Nanobody variants against an OmdA domain containing protein

The starting design is a 121-residue nanobody (VHH) modelled against a bacterial OmdA domain containing protein. Every structure and binding outcome here is computed, and none has been checked by experiment.

Target sequence: MTENALVLADVAAWRAWLAEHHDTARDVWLMIAKKNSRAATVTLDEALDEALCHGWIDSHRRAYDGDYYLQRYSPRTRRSPWSRINVAKAEALTSAGRMRPAGRAAVESAKTDGRWPT

Starting design: EVQLVESGGGLVQPGGSLRLSCAASGFTFRYYLTSWVRQAPGKGLEWIGRIKGGGTADYNPSLKSLVTISRDNSKNTLYLQMNSLRAEDTATYYCATLRVVHITEGIRDYWGQGTTVTVSS

The two are predicted to dock like this:
């Protein structure tokens, strides 16, 4: 099983990748530049926000080297729980007009089957 | 295969301007950070700047007033605009990108062949 990772320059690159692959890819690992690294990538916070906009979620994290770590993203499933932090993020993204159709569908699915905490 | 091809070099008079191009192929250009680097004859590599997929650029402070980096993602092309050129700007100019990481292969640097700029009367 081959694992690919992407070194994406910024959130615009990640947004473009998600727009193109969110409904066909099984997962992806992103290289995220560490806080004190000179490397430049999409940030961890930017990556999660955009993932939520497309109905994706973060999961496993791995060490890589002194400049990067790896963060996995994948589509939410019908079993994917919603943390209160991610509910708050999704509500903020909705209010900002940033949620995409797939992200809105993931929220509506969670509301319908009781996975959306109140 | 990843390819980067620089063009637009040549002879220019002091005080002149020049725009270099870098054509990218073999990868999804808009995803990746791309950079300009130069090497004057007999000198080491000097980093000029880099540009993110969304167009935000970051420059070597000593060169910031002389250069502008831009990209056109629809044409897979990186540009370097240079102004007020001096003899010390004579160099070979390269574009470069950090690219595709397969977890087992690591991060790879890809470089073009370079284009030569000569600033002379």
């Amino acid at each position: 099983m081959t694992e690919n990772a992407l070194v994406l320059a910024d959130v615009a690159a990640w947004r473009a990748w998600l727009a193109e692959h969110h409904d066909t890819a099984r997962d992806v690992w992103l290289m995220i530049a560490k806080k004190n690294s000179r490397a430049a990538t999409v940030t961890l916070d930017e990556a999660l926000d955009e993932a939520l906009c497309h109905g994706w979620i973060d999961s496993h994290r791995r060490a890589y080297d002194g400049d990067y770590y790896l963060q996995r993203y994948s589509p939410r499933t019908r079993r994917s729980p919603w943390s209160r932090i991610n509910v708050a993020k999704a509500e903020a993204l909705t209010s900002a007009g940033r949620m995409r159709p797939a992200g809105r569908a993931a929220v509506e699915s969670a509301k319908t089957d009781g996975r959306w905490p109140t | 295969e990843v390819q980067l091809v620089e063009s637009g070099g040549g002879l220019v008079q002091p005080g002149g301007s020049l725009r270099l191009s870098c054509a990218a192929s073999g990868f999804t250009f808009r995803y990746y950070l791309t950079s300009w680097v130069r090497q004057a004859p007999g000198k080491g590599l000097e980093w000029i700047g880099r540009i993110k997929g969304g167009g935000t650029a970051d420059y070597n402070p000593s060169l910031k007033s002389l250069v502008t980096i831009s990209r056109d993602n629809s044409k897979n092309t990186l540009y370097l605009q240079m102004n007020s050129l001096r003899a010390e700007d004579t160099a070979t100019y390269y574009c470069a990108t950090l690219r595709v990481v397969h977890i087992t292969e690591g991060i790879r640097d890809y470089w073009g062949q370079g284009t030569t700029v000569t600033v002379s009367s």

Numbering is sequential along each chain, with no antibody scheme applied. Target residues are marked as such, and all others belong to the binder.

In CDR1, R30 forms a salt bridge with target E20, and Y32 rests on target V7. Y31 lies against target L8, A13, A16 and W17, hydrogen-bonds to target E20 and pairs its backbone with that of target A9. In CDR2, R50 hydrogen-bonds to the backbone of target R38, while K52 leans on target D10 and the backbones of G53 and G54 hydrogen-bond to that aspartate.

In CDR3, V101 and I103 pair their backbones with target A5 and E3, respectively. V101 also touches target M31, H102 meets target T2, I103 covers target E3, A5, W29 and L70, and I107 sits against target V7, M31 and Y68. This design is the first lead, and each variant is built on and compared with the current lead.

The L33->I variant's predicted binding underperforms the current lead. L33, in CDR1, only grazes target A9 and A40, yet with isoleucine the binder has no reliable placement. The two side chains are the same size, so branching next to the backbone may be the difficulty.

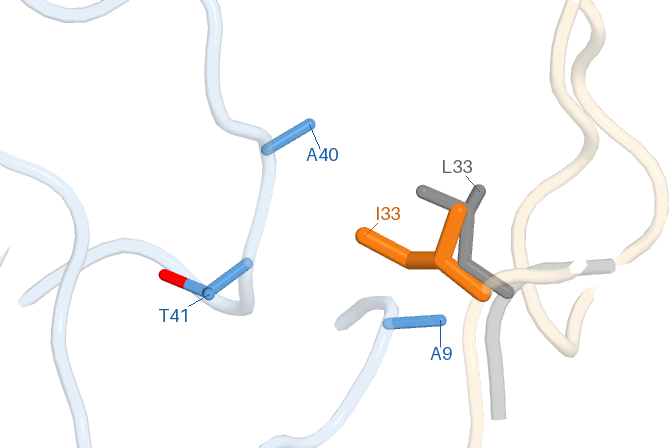
L33->I is shown near target A9, A40 and T41, with the old side chain gray, the new one orange and target residues blue. Throughout, dashed lines are the polar contacts of just the one model drawn; the text counts only contacts that most of the models share.

I103->G makes predicted binding weaker. Glycine removes the side chain that covers target A5, W29 and L70, and the modelled complex becomes uncertain. Lost nonpolar contact and a floppier CDR3 could both contribute.

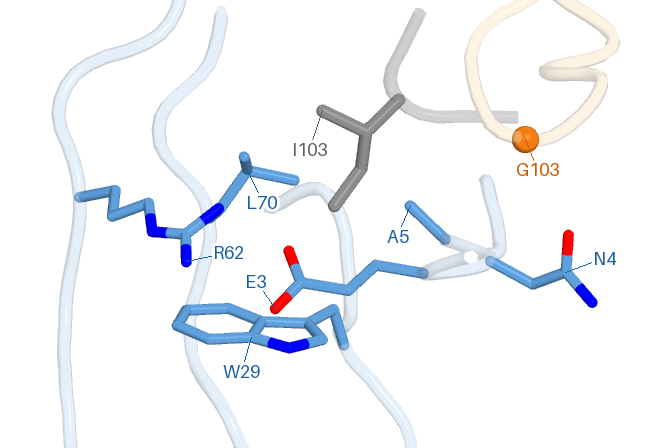
I103->G is laid onto the earlier design's pose, beside target E3, A5, W29 and L70.

V101->I weakens computed binding. Valine touches target M31 while its backbone bonds to target A5, and no dependable arrangement emerges with isoleucine. One extra carbon may be enough to disturb that close backbone pairing.

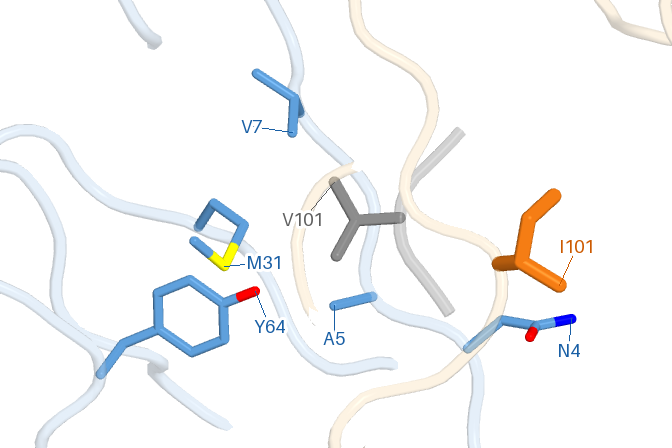
V101->I is shown with target A5, V7 and M31.

In the modelled complex, K52->L is an affinity-reducing change. Lysine lies against target D10, whereas the leucine variant cannot be placed with confidence. Although no salt bridge is seen, a flexible, positive side chain plausibly suits this acidic neighbour better than a branched hydrocarbon.

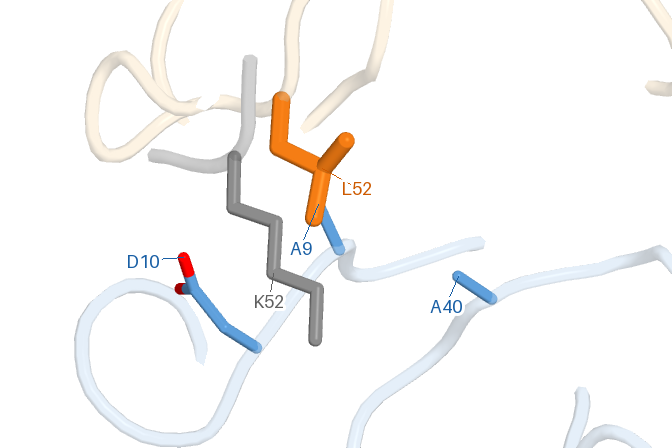
K52->L is shown with target A9, D10 and A40.

With H102->G, the binder likely ranks above the current lead in predicted binding. Histidine's contact with target T2 disappears, glycine finds no lasting partner, and I103 loses its backbone bond to target E3. These losses do not explain the gain, though a smaller residue may let CDR3 settle more comfortably. G102 is carried forward.

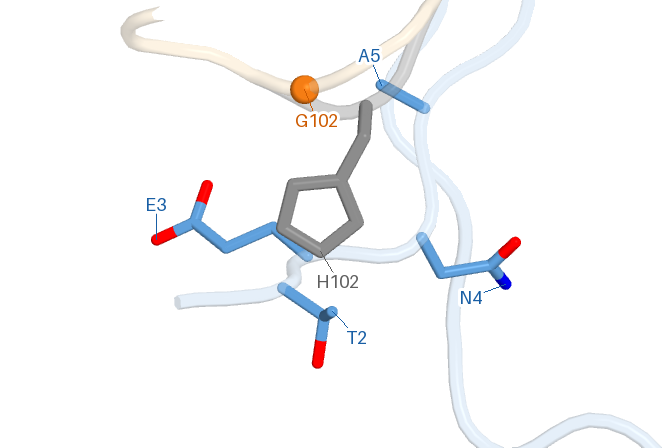
H102->G is shown with target T2, E3, N4 and A5.

The K52->L variant, now on the G102 background, is predicted to bind far less tightly than the current lead. Again the lysine beside target D10 is removed, and again the binder's position becomes uncertain. The preference for lysine over leucine holds on both backgrounds.

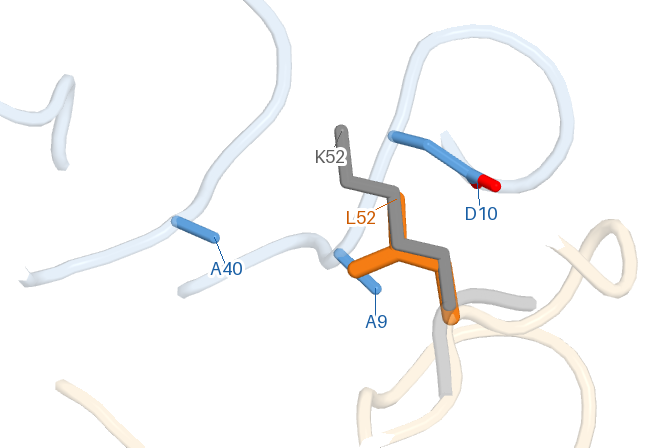
K52->L is laid onto the earlier design's pose, beside target A9, D10 and A40.

The L33->P/I107->P variant's computed binding falls far short of the current lead. In the lead, L33 rests on target A9 and I107 on target M31 and Y68, but the variant yields no trustworthy complex. Proline restricts the backbone and removes its amide hydrogen, which could distort either loop. The two effects cannot be separated.

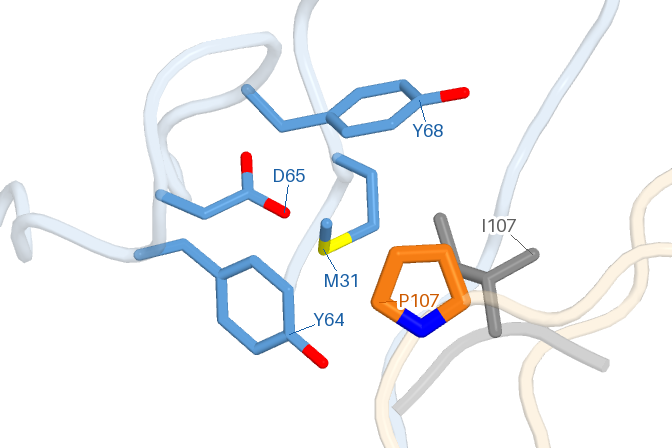
I107->P is shown with target M31, Y64, D65 and Y68.

G53->S makes predicted binding stronger. The backbone hydrogen bond to target D10 survives, and serine adds contact with target A13 in the adjoining helix. A small side chain seems to fill spare room without displacing CDR2. S53 joins G102 in the lead.

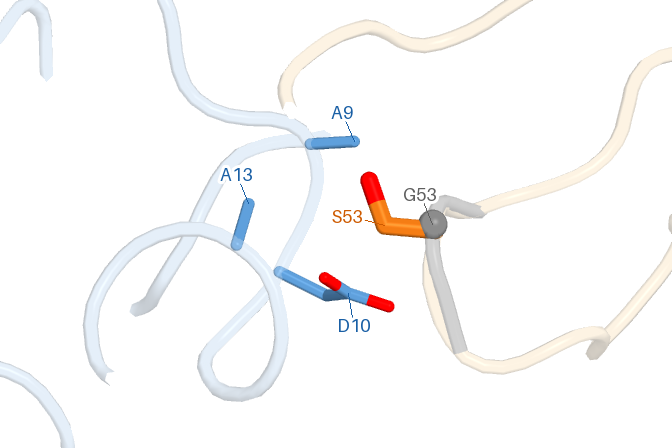
G53->S is shown with target A9, D10 and A13.

L33->W greatly weakens modelled binding. Leucine fits against target A9, while tryptophan leaves the binding mode unresolved. The indole ring is probably too large for this space.

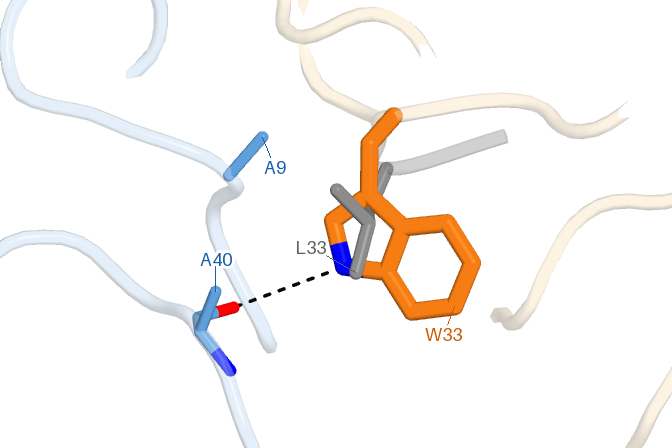
L33->W is shown with target A9 and A40.

Y32->L is predicted to be a strongly affinity-reducing change. The tyrosine lies on target V7, and with leucine no convincing placement remains. Hydrophobicity alone appears insufficient, so the flat ring may matter for covering the valine or for shaping CDR1.

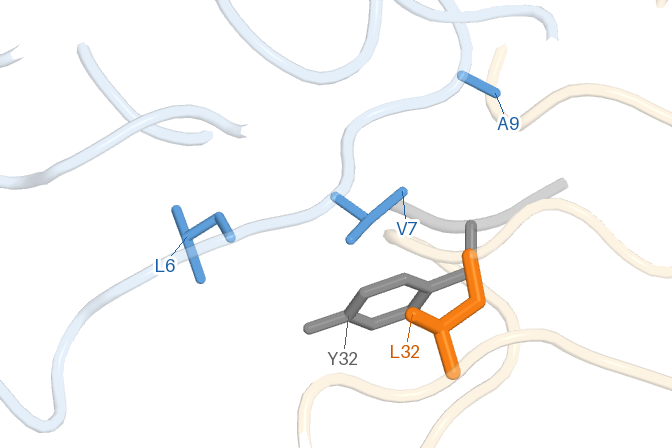
Y32->L is shown with target L6, V7 and A9.

With I103->R/T104->E, the binder likely ranks below the current lead in computed binding. I103 contacts target A5 and W29, but arginine holds no steady contact, and position 104 has none before or after. Also lost are the Y31 hydrogen bond to target E20, the Y32 contact with target V7 and the V100 contact with target A5. Placing a charge at a nonpolar patch is a plausible cause, though neither replacement is tested alone.

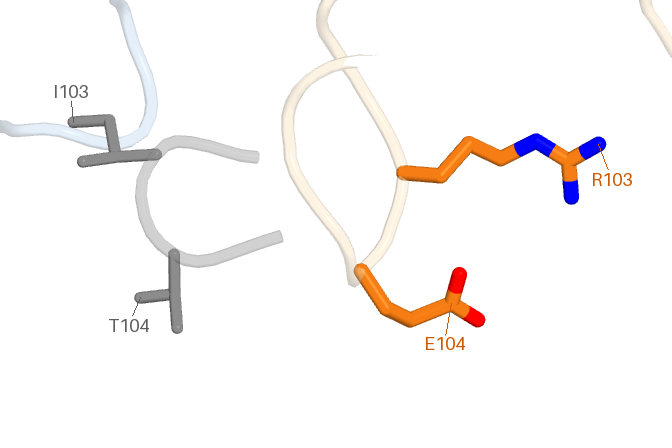
I103->R/T104->E is shown with the old binder laid onto the new pose and no target residue close enough to draw.

The Y31->T variant is expected to bind far less tightly than the current lead. Y31 spans target L8, A16 and W17 and hydrogen-bonds to target A9 and E20. With threonine, the complex is poorly defined. The short side chain keeps a hydroxyl but presumably can neither cover the helix surface nor reach the glutamate.

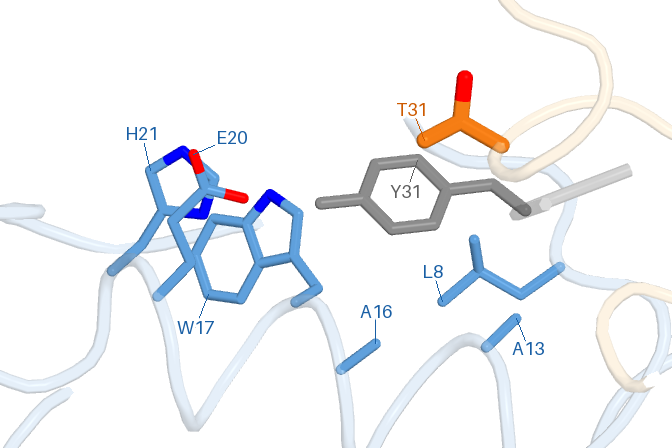
Y31->T is shown with target L8, A16, W17 and E20.

The S53->I variant's predicted binding underperforms the current lead by a wide margin. Serine fits against target A13 while its backbone bonds to target D10, and isoleucine gives no reliable fit. Taken with the glycine comparison, this suggests room for a small side chain only.

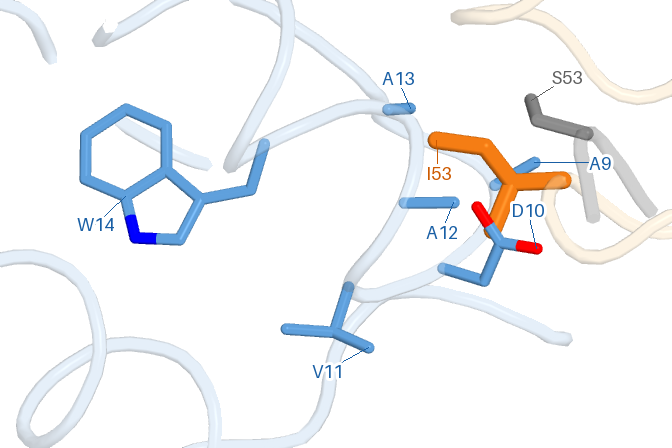
S53->I is laid onto the earlier design's pose, beside target D10, A12 and A13.

V100->L makes computed binding essentially no different. Valine touches target A5, L6, V7 and M31, of which leucine keeps A5 and M31. Meanwhile I103 leaves target W29, gains contact with target T2 and Y64, and forms a backbone hydrogen bond to the latter. The gains and losses may cancel, and the lead keeps V100.

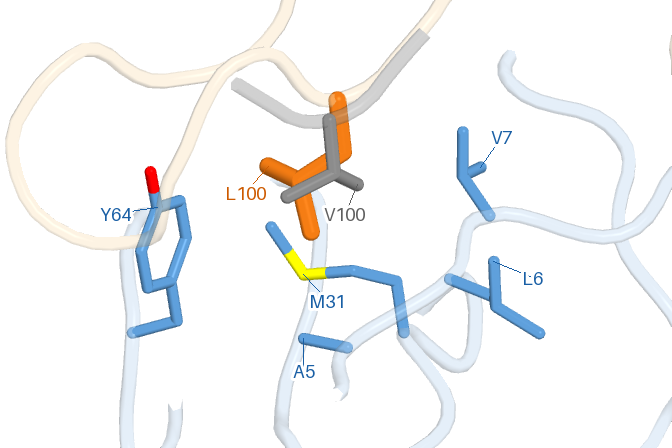
V100->L is shown with target A5, L6, V7, M31 and Y64.

R30->S/Y31->Q sharply weakens predicted binding. The pair removes both the arginine that bridges to target E20 and the ring that covers target L8, A16 and W17, leaving the binder without a settled position. This agrees with Y31->T, but the share due to R30 is unknown.

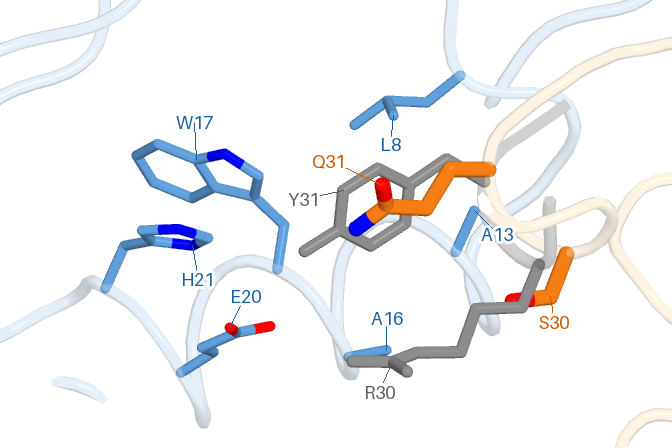
R30->S/Y31->Q is laid onto the earlier design's pose, beside target L8, A16, W17 and E20.

For the modelled complex, L33->M is an affinity-reducing change. Methionine keeps the contact with target A9 and adds target A40, so the contacts do not account for the decline. Its more flexible chain may cost more to hold in place.

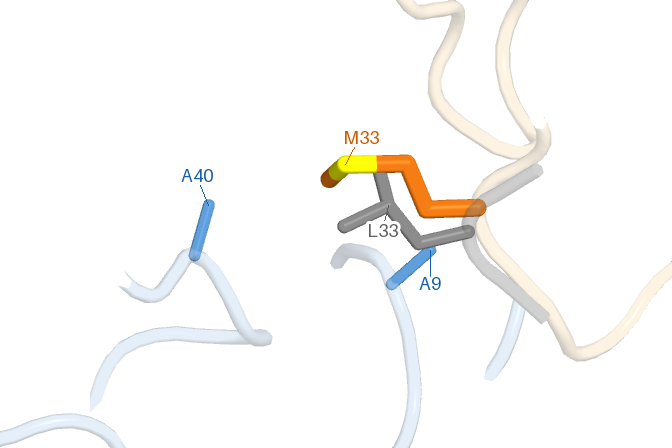
L33->M is shown with target A9 and A40.

With G106->D, the binder likely ranks far below the current lead in predicted binding. G106 only brushes target Y64, yet the aspartate variant has no credible docking arrangement. There may be no room for a charged side chain here, or CDR3 may need glycine's backbone freedom.

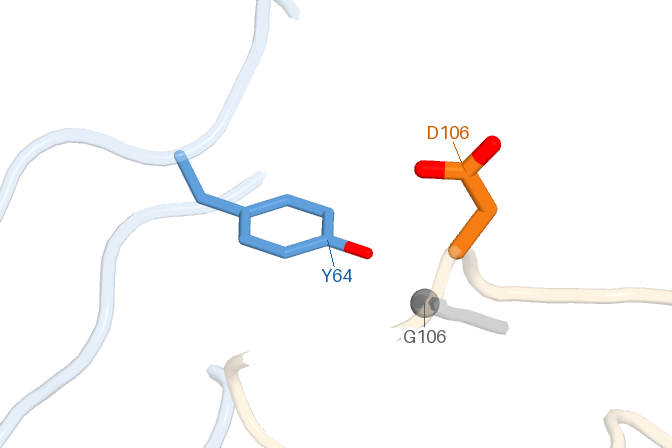
G106->D is shown with target Y64.

The G102->T/I107->L variant is predicted to bind more tightly than the current lead. L107 keeps isoleucine's contacts with target M31 and Y68, reaches target V7 and makes a backbone hydrogen bond to target Y64. T102 lightly touches target T2, where glycine had no steady contact. Leucine's shape may suit this nonpolar patch, but the gain belongs to the pair, and both are carried forward.

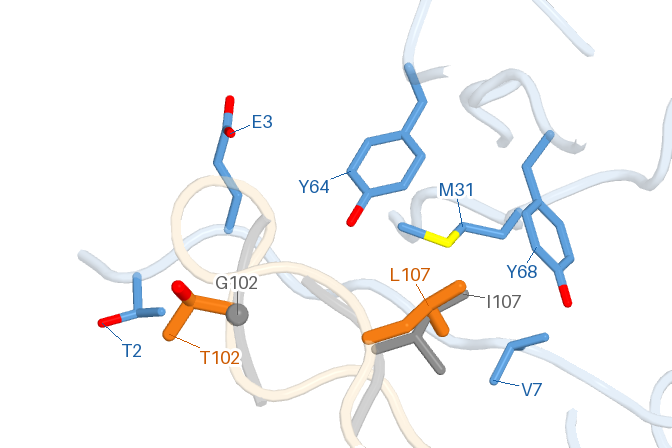
G102->T/I107->L is shown with target T2, V7, M31, Y64 and Y68.

The D109->Y variant's computed binding outperforms the current lead. Neither residue holds a steady contact with the target. Elsewhere, Y31 gains target H21, L33 gains target A40, and the backbone hydrogen bond to target Y64 passes from L107 to I103. The effect appears indirect, perhaps through a change in how CDR3 is supported. Y109 is kept.

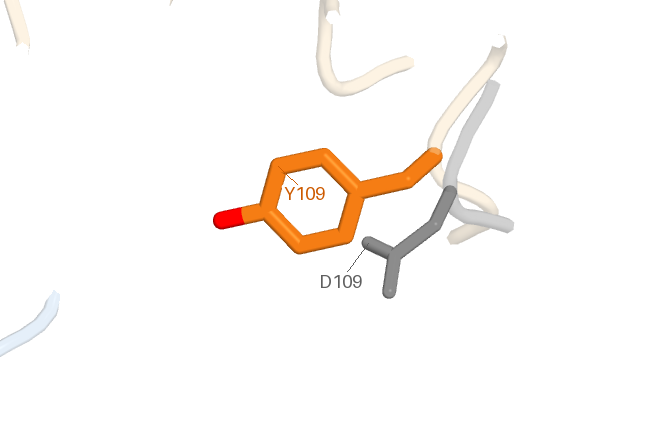
D109->Y is shown with no target residue close enough to draw.

The best design of the series carries G53->S/H102->T/I107->L/D109->Y. Its predicted binding ranks far above that of the starting design, and its interface is modelled with confidence.

Final design: EVQLVESGGGLVQPGGSLRLSCAASGFTFRYYLTSWVRQAPGKGLEWIGRIKSGGTADYNPSLKSLVTISRDNSKNTLYLQMNSLRAEDTATYYCATLRVVTITEGLRYYWGQGTTVTVSS

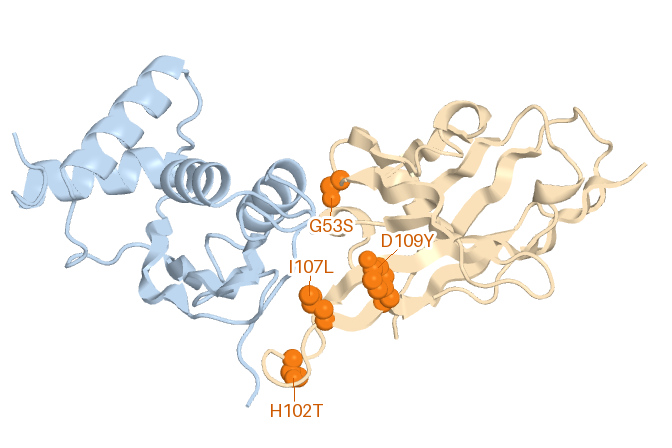
The whole final complex is shown with the target pale blue, the binder pale orange and the side chains that differ from the start as orange spheres.

The predictions favor a binder that covers the target's nonpolar patches and offers polar partners to target D10 and E20. In CDR1, that means tyrosine at 31, lying across target L8, A16, W17 and H21 and sharing target E20 with R30, whose own contribution is not isolated. Leucine at 33, beside target A9 and A40, is preferred to isoleucine, methionine and tryptophan. Tyrosine is preferred to leucine at 32, although it is not among the final design's contacts. In CDR2, the favored arrangement is lysine at 52 and a small serine at 53, with the backbone at 53 and 54 bonding to target D10.

In CDR3, the predictions favor medium-sized aliphatic side chains: V100 over target A5, L6, V7 and M31, where leucine does about as well, I103 against target A5, W29 and L70, and L107 against target V7, M31 and Y68. Away from the final contacts, they favor valine at 101, glycine at 106, tyrosine at 109, and either glycine at 102 or threonine there together with L107. They disfavor losing the ring at 31 or 32, leucine at 52, extra bulk at 53 or 101, glycine at 103, aspartate at 106, the charged pair at 103 and 104, and the proline pair at 33 and 107.